A minibinder for the chemotaxis protein CheW

The target was the chemotaxis protein CheW from Clostridium.

Target sequence: MNEIRILVFKLNGEYFATDIMEVERILGNVGTTKLPDSPSFLEGIIKYEEEVIPVINLYKKFGFNSCSVDSTNKVIVVKKELGKFGVIVDDVNEVTTVNEEVIDYSSSVATIISKKYIKGIIKEKQNLIILLDLNKVLLEKEEELVFERVE

Starting binder: QKPSFALVIILHAQLEDLEENKELPKEFKKALKRYNENPNDPKNIKEFYRVAEKIIKEYKKFLQ

Predicted structure:
């Protein structure tokens, strides 16, 4: 029996998920310190434990400007080889276990699944949940820029 | 109904399948910009979905 634990979160009123094994921690909105001359999608930096980590705004990365950041946002801390980074989300809903069989990894739906950061689609309670690989939402060049600015 | 962020992410992903690091078409970016500037105008919402549907149809034809 193949089961995967996922963190379900919300962006723009829509449901997304990521493998919980990729998540180090979930933080409340702690505010970010902006950096000069940084990419627009780099919201800023935060102090996390004994580290300073970058915080990414996915709306800005994809050119979408629908929601304002406020005290109800959450930050998902993700582990990566170059370092840790945070992703701002509108809300974190739950950690749940799903059977891998309910994950549609194929193009059997009308939408073609990307090889980069869209891992699959989960059907849950009449909602479609898009399973993302948060480690791959940034291009390799973007990762270098982001972690260079933090160092 | 408002523009879908999930649709924007999917469109980015589909375009990257065709060509690495390909950006969204300028027409789509303009439609999204108009929505961002005037989100309560139903014409902007309709235009966003019209352009998105156009791009999806072109993408599917390319794959045939």

All structures and mutational effects described here were computed rather than measured.

1. The starting binder served as the first parent. Gln14Thr shortened a residue on its first helix that only grazed target Thr111 and Ile112. Following this mutation, the complex showed essentially unchanged predicted binding. Thr14 rested against target Ile112, and binder Pro39 met target Cys67, but these contacts brought no evident benefit, and the parent was kept.

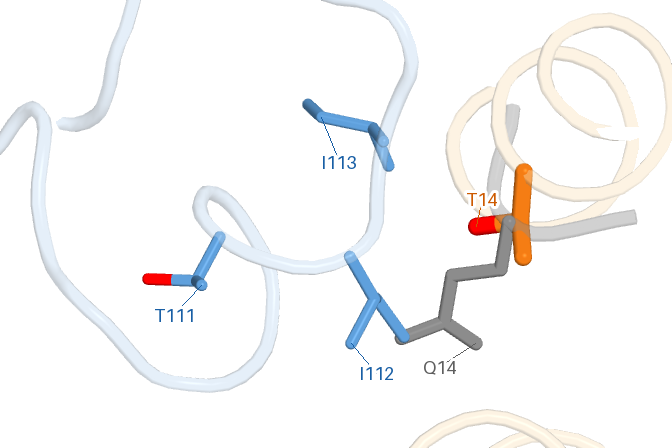
Gln14Thr beside target Thr111, Ile112 and Ile113, with the old side chain gray, the new one orange and target residues blue. Throughout, dashed lines are the polar contacts of just the one model drawn; the discussion ignores those that don't recur across predictions.

2. His12Val replaced a first-helix histidine that lay against target Phe62. The predicted verdict was an impaired binder. No reliable bound arrangement emerged, so new contacts could not be assigned; the short, branched valine may have been unable to cover the target's aromatic ring.

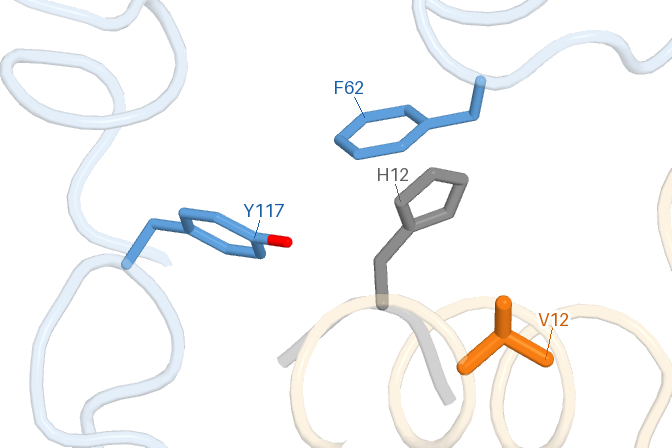
His12Val, overlaid on the parent's pose, with target Phe62 and Tyr117.

3. Phe5His altered a first-helix residue nestled among target Leu11, Asn12, Leu58, Tyr59, Phe62 and Phe64, with a backbone hydrogen bond to target Glu14. Where this mutation was made, predicted affinity slipped. The mutant could not be placed with confidence. Histidine retained a ring, but a smaller, more polar one, probably ill suited to this largely hydrophobic pocket.

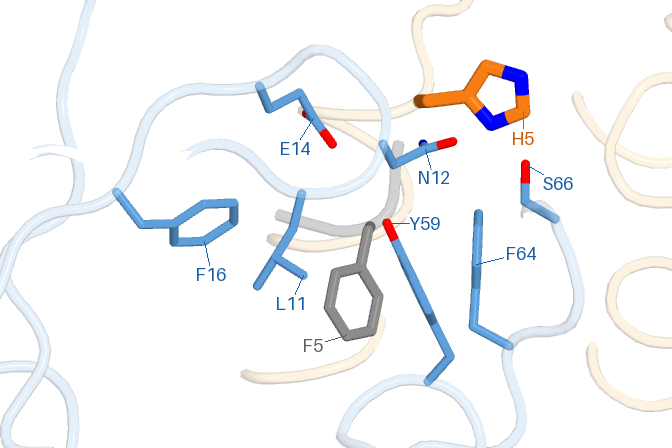
Phe5His, overlaid on the parent's pose, with target Leu11, Phe16, Tyr59 and Phe64.

4. Phe5Trp offered the same pocket a larger aromatic group. Following this change, the complex showed impaired predicted binding. Its geometry was uncertain, but the result suggested that aromatic character was insufficient and that the indole was too bulky.

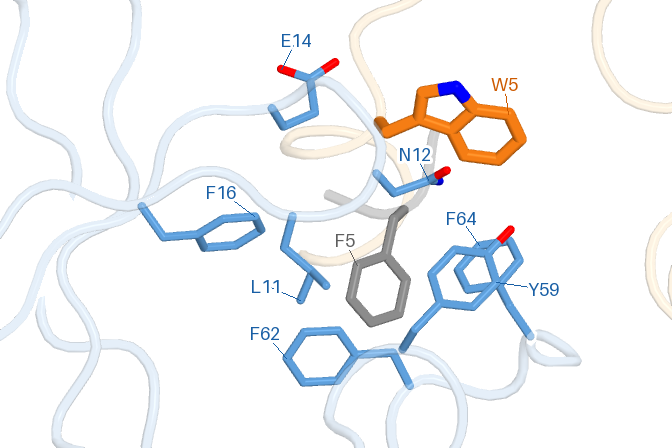
Phe5Trp among target Leu11, Tyr59, Phe62 and Phe64.

5. Phe5Val exchanged the ring in that pocket for a small aliphatic group. The mutant was computed to be a weaker binder. It found no dependable position on the target; valine, although hydrophobic, presumably filled too little of the space.

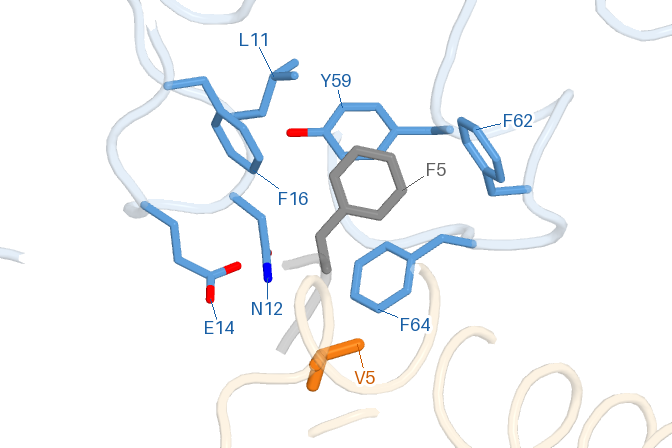
Phe5Val, overlaid on the parent's pose, with target Leu11, Tyr59, Phe62 and Phe64.

6. His12Met put a long, flexible side chain where the binder's histidine met target Phe62. With this substitution, expected affinity fell. The binding mode was unresolved. Since neither valine nor methionine served, the flat shape or hydrogen-bonding ability of histidine may have mattered more than hydrophobicity.

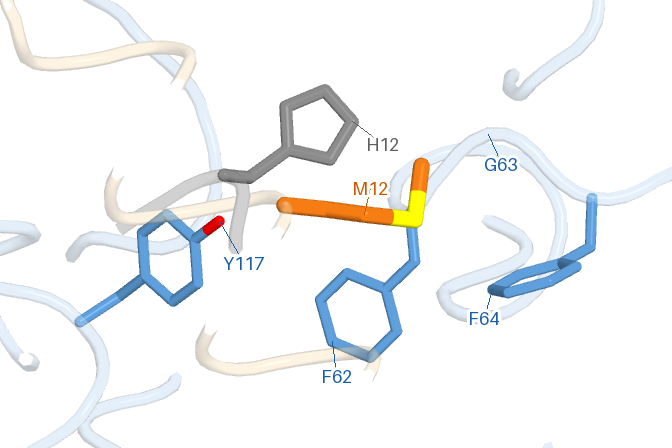
His12Met near target Phe62, Gly63, Phe64 and Tyr117.

7. Phe5Pro replaced the binder's pocket-filling ring with a residue that constrains the backbone. The resulting complex showed poorer predicted binding. No trustworthy placement was obtained. Proline lacks both the reach of phenylalanine and an amide hydrogen, so it could have compromised the packing and the backbone bond to target Glu14.

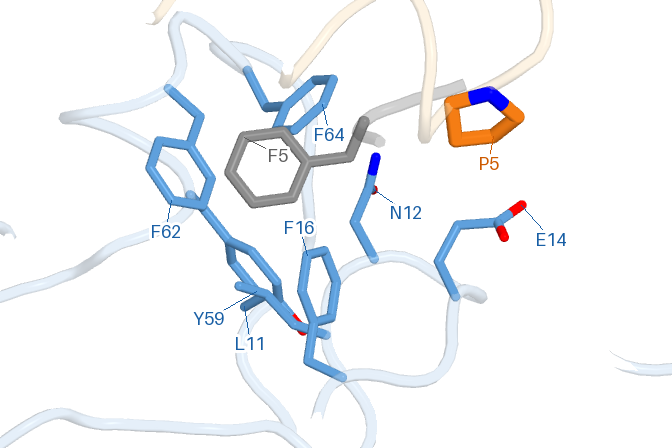
Phe5Pro near target Leu11, Glu14, Tyr59 and Phe64.

8. Pro3Trp changed a residue in the binder's N-terminal loop whose backbone hydrogen-bonded to target Asn12. The predicted verdict was an improved binder, which became the parent. Trp3 lay against target Glu14, Leu128 and Ile130. Binder Gln1 gained a hydrogen bond to the backbone of target Leu128, and binder Ser4 added bonds to target Asn12 and Glu14, while binder Leu63 left target Ile112. Added nonpolar burial and a better-anchored loop plausibly outweighed that loss.

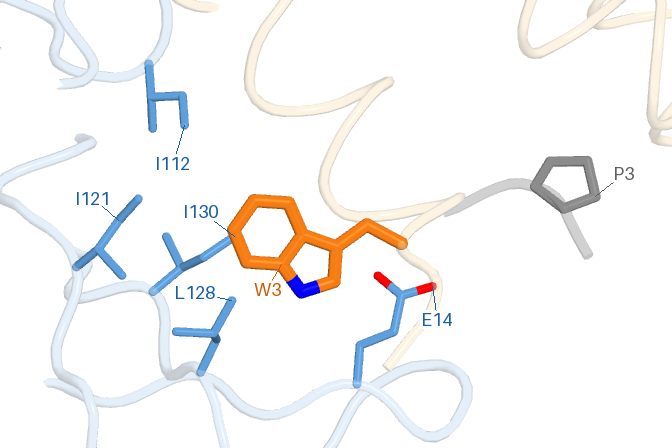
Pro3Trp with target Glu14, Leu128 and Ile130, the old binder overlaid on the new pose.

9. Phe5Trp/Asn36Asp enlarged the new parent's pocket residue and charged a second-helix position that had hydrogen-bonded to the backbone of target Gly63 and Asn65 and touched target Phe64. Where both mutations were made, predicted affinity dropped steeply. The complex was poorly defined. Phe5Trp had already been unfavorable alone, and aspartate, lacking asparagine's side-chain hydrogen-bond donor, may have added to the penalty.

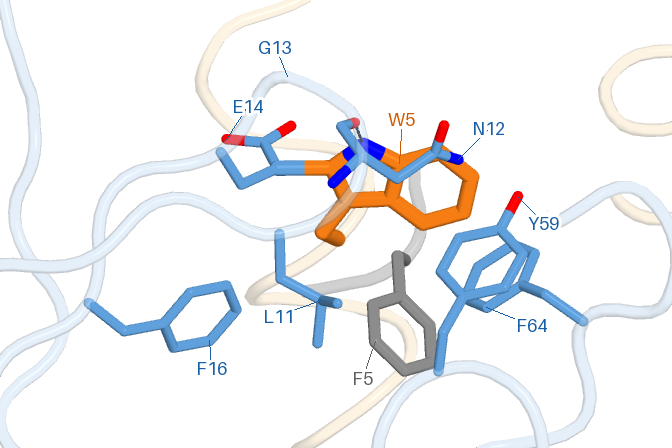
Phe5Trp in the double mutant, with target Leu11, Phe16, Tyr59 and Phe64.

10. Glu16Ala/Leu32Tyr trimmed a first-helix glutamate that leaned on and hydrogen-bonded to target Tyr117, and enlarged a second-helix leucine that skimmed target Phe62, Gly63 and Phe64. Following these mutations, modelled binding was severely impaired. New contacts could not be established. A lost hydrogen bond, crowding by the added tyrosine, or both could have been responsible.

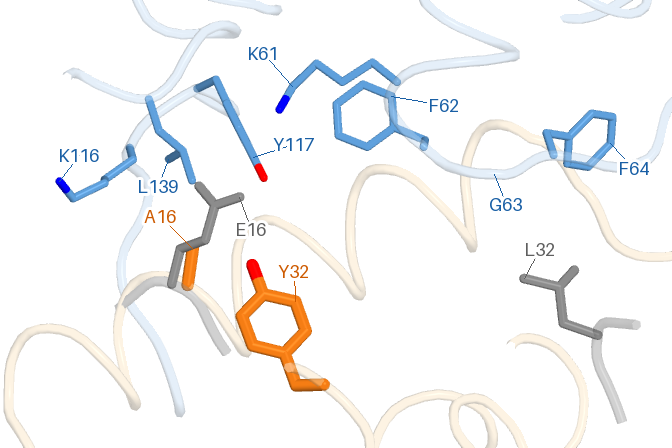
Glu16Ala/Leu32Tyr with target Phe62, Gly63, Phe64, Lys116 and Tyr117.

11. Ser4Lys/Glu16Leu replaced a loop serine, bonded to target Asn12 and Glu14 and touching target Phe64, along with the glutamate that engaged target Tyr117. The computed verdict was a much weaker binder. It had no reliable docking position. Both mutations removed hydrogen-bonding partners of the target, a plausible cost that could not be divided between them.

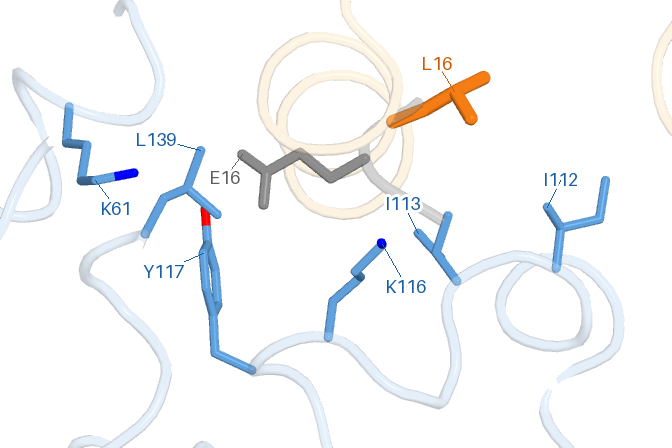
Glu16Leu in the double mutant, near target Lys116 and Tyr117.

12. Asn21Tyr/Asn36Ile changed a loop residue that brushed target Leu139 and Lys141, together with the asparagine that held the backbone of target Gly63 and Asn65. With this pair, expected affinity fell sharply. The bound arrangement remained uncertain. Isoleucine's side chain cannot form hydrogen bonds, which offered one explanation, although the tyrosine may also have contributed.

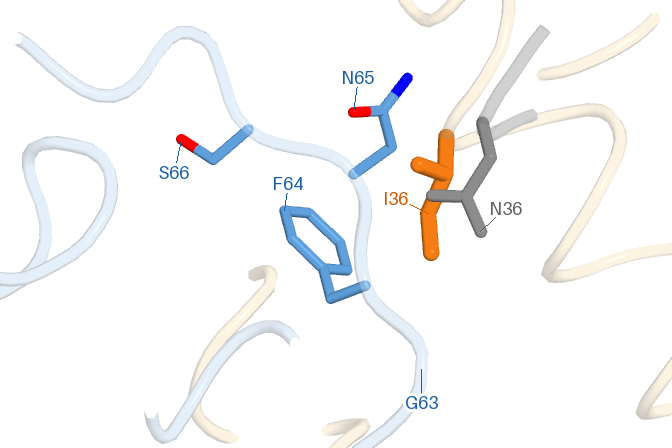
Asn36Ile, overlaid on the parent's pose, with target Gly63, Phe64, Asn65 and Ser66.

13. Lys2Gly removed a side chain in the N-terminal loop that made only glancing contact with target Glu14. Following its removal, the complex showed impaired predicted binding. Gly2 remained just in touch with that glutamate, binder Phe5 gained contact with target Phe16, and binder Ile56 lost contact with target Thr111. These shifts did not clearly explain the result; greater loop flexibility or the loss of positive charge might have.

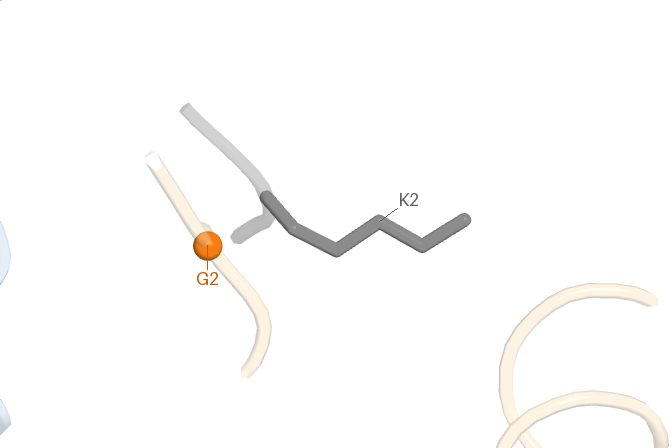
Lys2Gly, with no target residue near enough to be drawn.

14. Asn21Trp/Asn36Thr again replaced the binder asparagines at the fringe of target Leu139 and Lys141 and on the backbone of target Gly63 and Asn65. The mutant was predicted to be a greatly impaired binder. Its position could not be settled. Threonine is polar but may have been too short to reproduce the amide's bonds. Every mutant lacking binder Asn36 had fared badly, though each carried a second mutation.

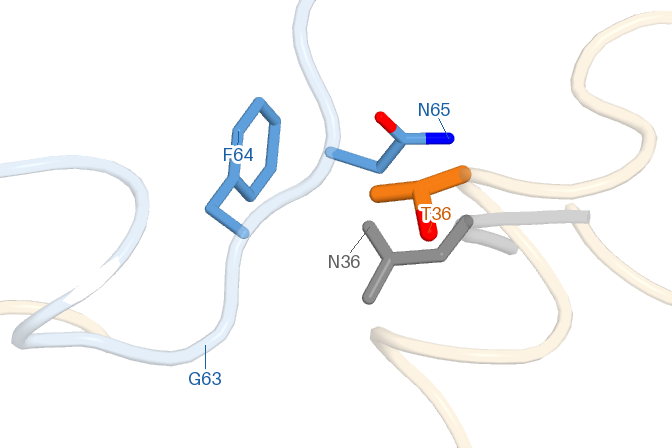
Asn36Thr, overlaid on the parent's pose, with target Gly63, Phe64 and Asn65.

15. Ser4Arg/Phe5Leu put a long cation in place of the serine bonded to target Asn12 and Glu14, and an aliphatic group in place of the ring in the hydrophobic pocket. Where these mutations were made, computed affinity plunged. No credible complex emerged. Leucine was suspect given the other replacements of binder Phe5, but arginine could also have disrupted the close polar contacts.

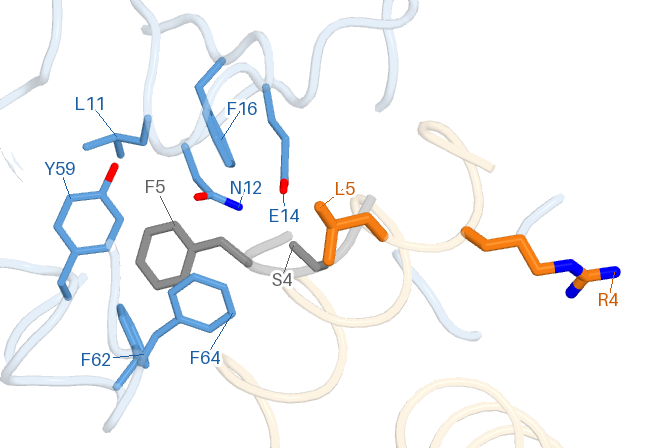
Ser4Arg/Phe5Leu, overlaid on the parent's pose, with target Asn12, Glu14, Tyr59, Phe62 and Phe64.

16. Trp3Ile/Lys29Gln exchanged the loop tryptophan lying on target Glu14, Leu128 and Ile130, and neutralized a second-helix lysine with no steady target contact. Following these mutations, the complex showed greatly improved predicted binding, and the mutant became the parent. Ile3 met target Phe64 and restored the backbone hydrogen bond to target Asn12, while Gln29 made no lasting contact. Binder Phe5 and Leu32 gained contacts with target Phe16 and Gly63, respectively, and the extra hydrogen bonds that binder Gln1 and Ser4 had acquired in mutant 8 disappeared. Closer packing around the hydrophobic pocket was a likely reason, although neither mutation was tested alone.

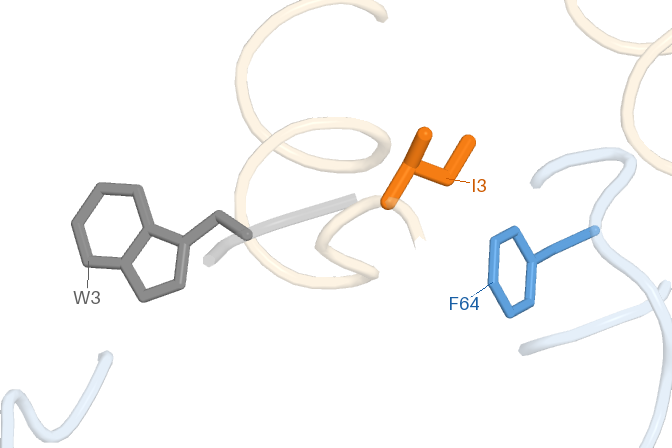
Trp3Ile with target Phe64, the old binder overlaid on the new pose.

17. Ala13Ile enlarged a first-helix residue that sat against target Tyr117 and made a backbone hydrogen bond to it. The predicted verdict was an impaired binder. Ile13 touched target Tyr117 and Ile118, and binder Ile10 and Tyr59 gained contacts with target Ile113 and Ile112, respectively. However, binder positions 13 and 16 both lost their hydrogen bonds to target Tyr117, and binder Phe5 left target Phe16. The added bulk probably shifted the helix out of its closer fit.

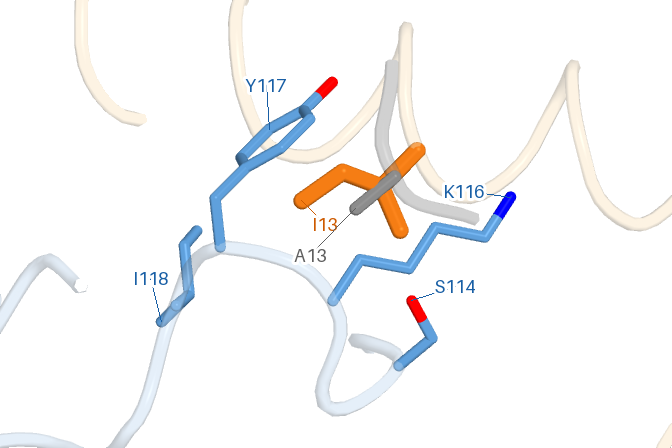
Ala13Ile beside target Ser114, Lys116, Tyr117 and Ile118.

The best design was mutant 16, which differed from the starting binder by Pro3Ile/Lys29Gln. It was predicted to bind far better than the start, with a confidently modelled interface.

Final binder: QKISFALVIILHAQLEDLEENKELPKEFQKALKRYNENPNDPKNIKEFYRVAEKIIKEYKKFLQ

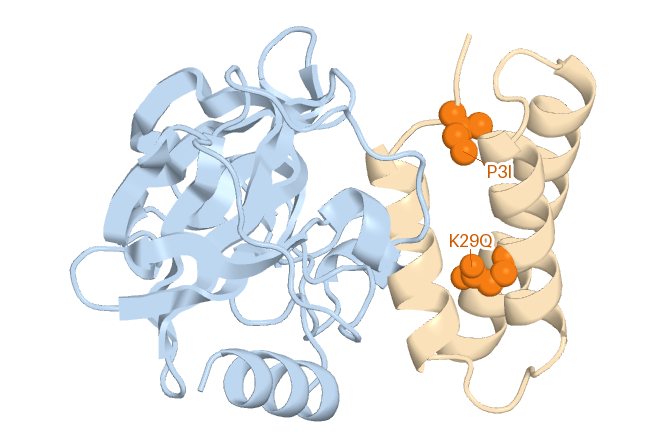
The final complex, with the target pale blue, the binder pale orange and the side chains of Pro3Ile/Lys29Gln as orange spheres.

The predictions favored a helix presenting phenylalanine at binder position 5 to the pocket lined by target Leu11, Phe16, Leu58, Tyr59, Phe62 and Phe64. Binder Ala6, Val8, Ile9 and Ile10 extended this nonpolar face, though they were never varied. Farther along the helix, histidine was preferred at position 12, where it finally both touched target Phe62 and bonded to its backbone, and a small alanine at position 13, against target Tyr117. Binder position 3 accepted larger hydrophobic residues, with isoleucine, accompanied by Gln29, faring best.

Around this core, the favored design kept hydrogen bonds from binder Ser4 to target Glu14, from binder Glu16 to target Tyr117, and from binder Asn36 to the backbone of target Gly63 and Asn65, although only double mutants tested their value. The predictions argued against smaller, larger or more polar replacements for binder Phe5, nonpolar chains in place of His12, added bulk at position 13 and glycine at position 2.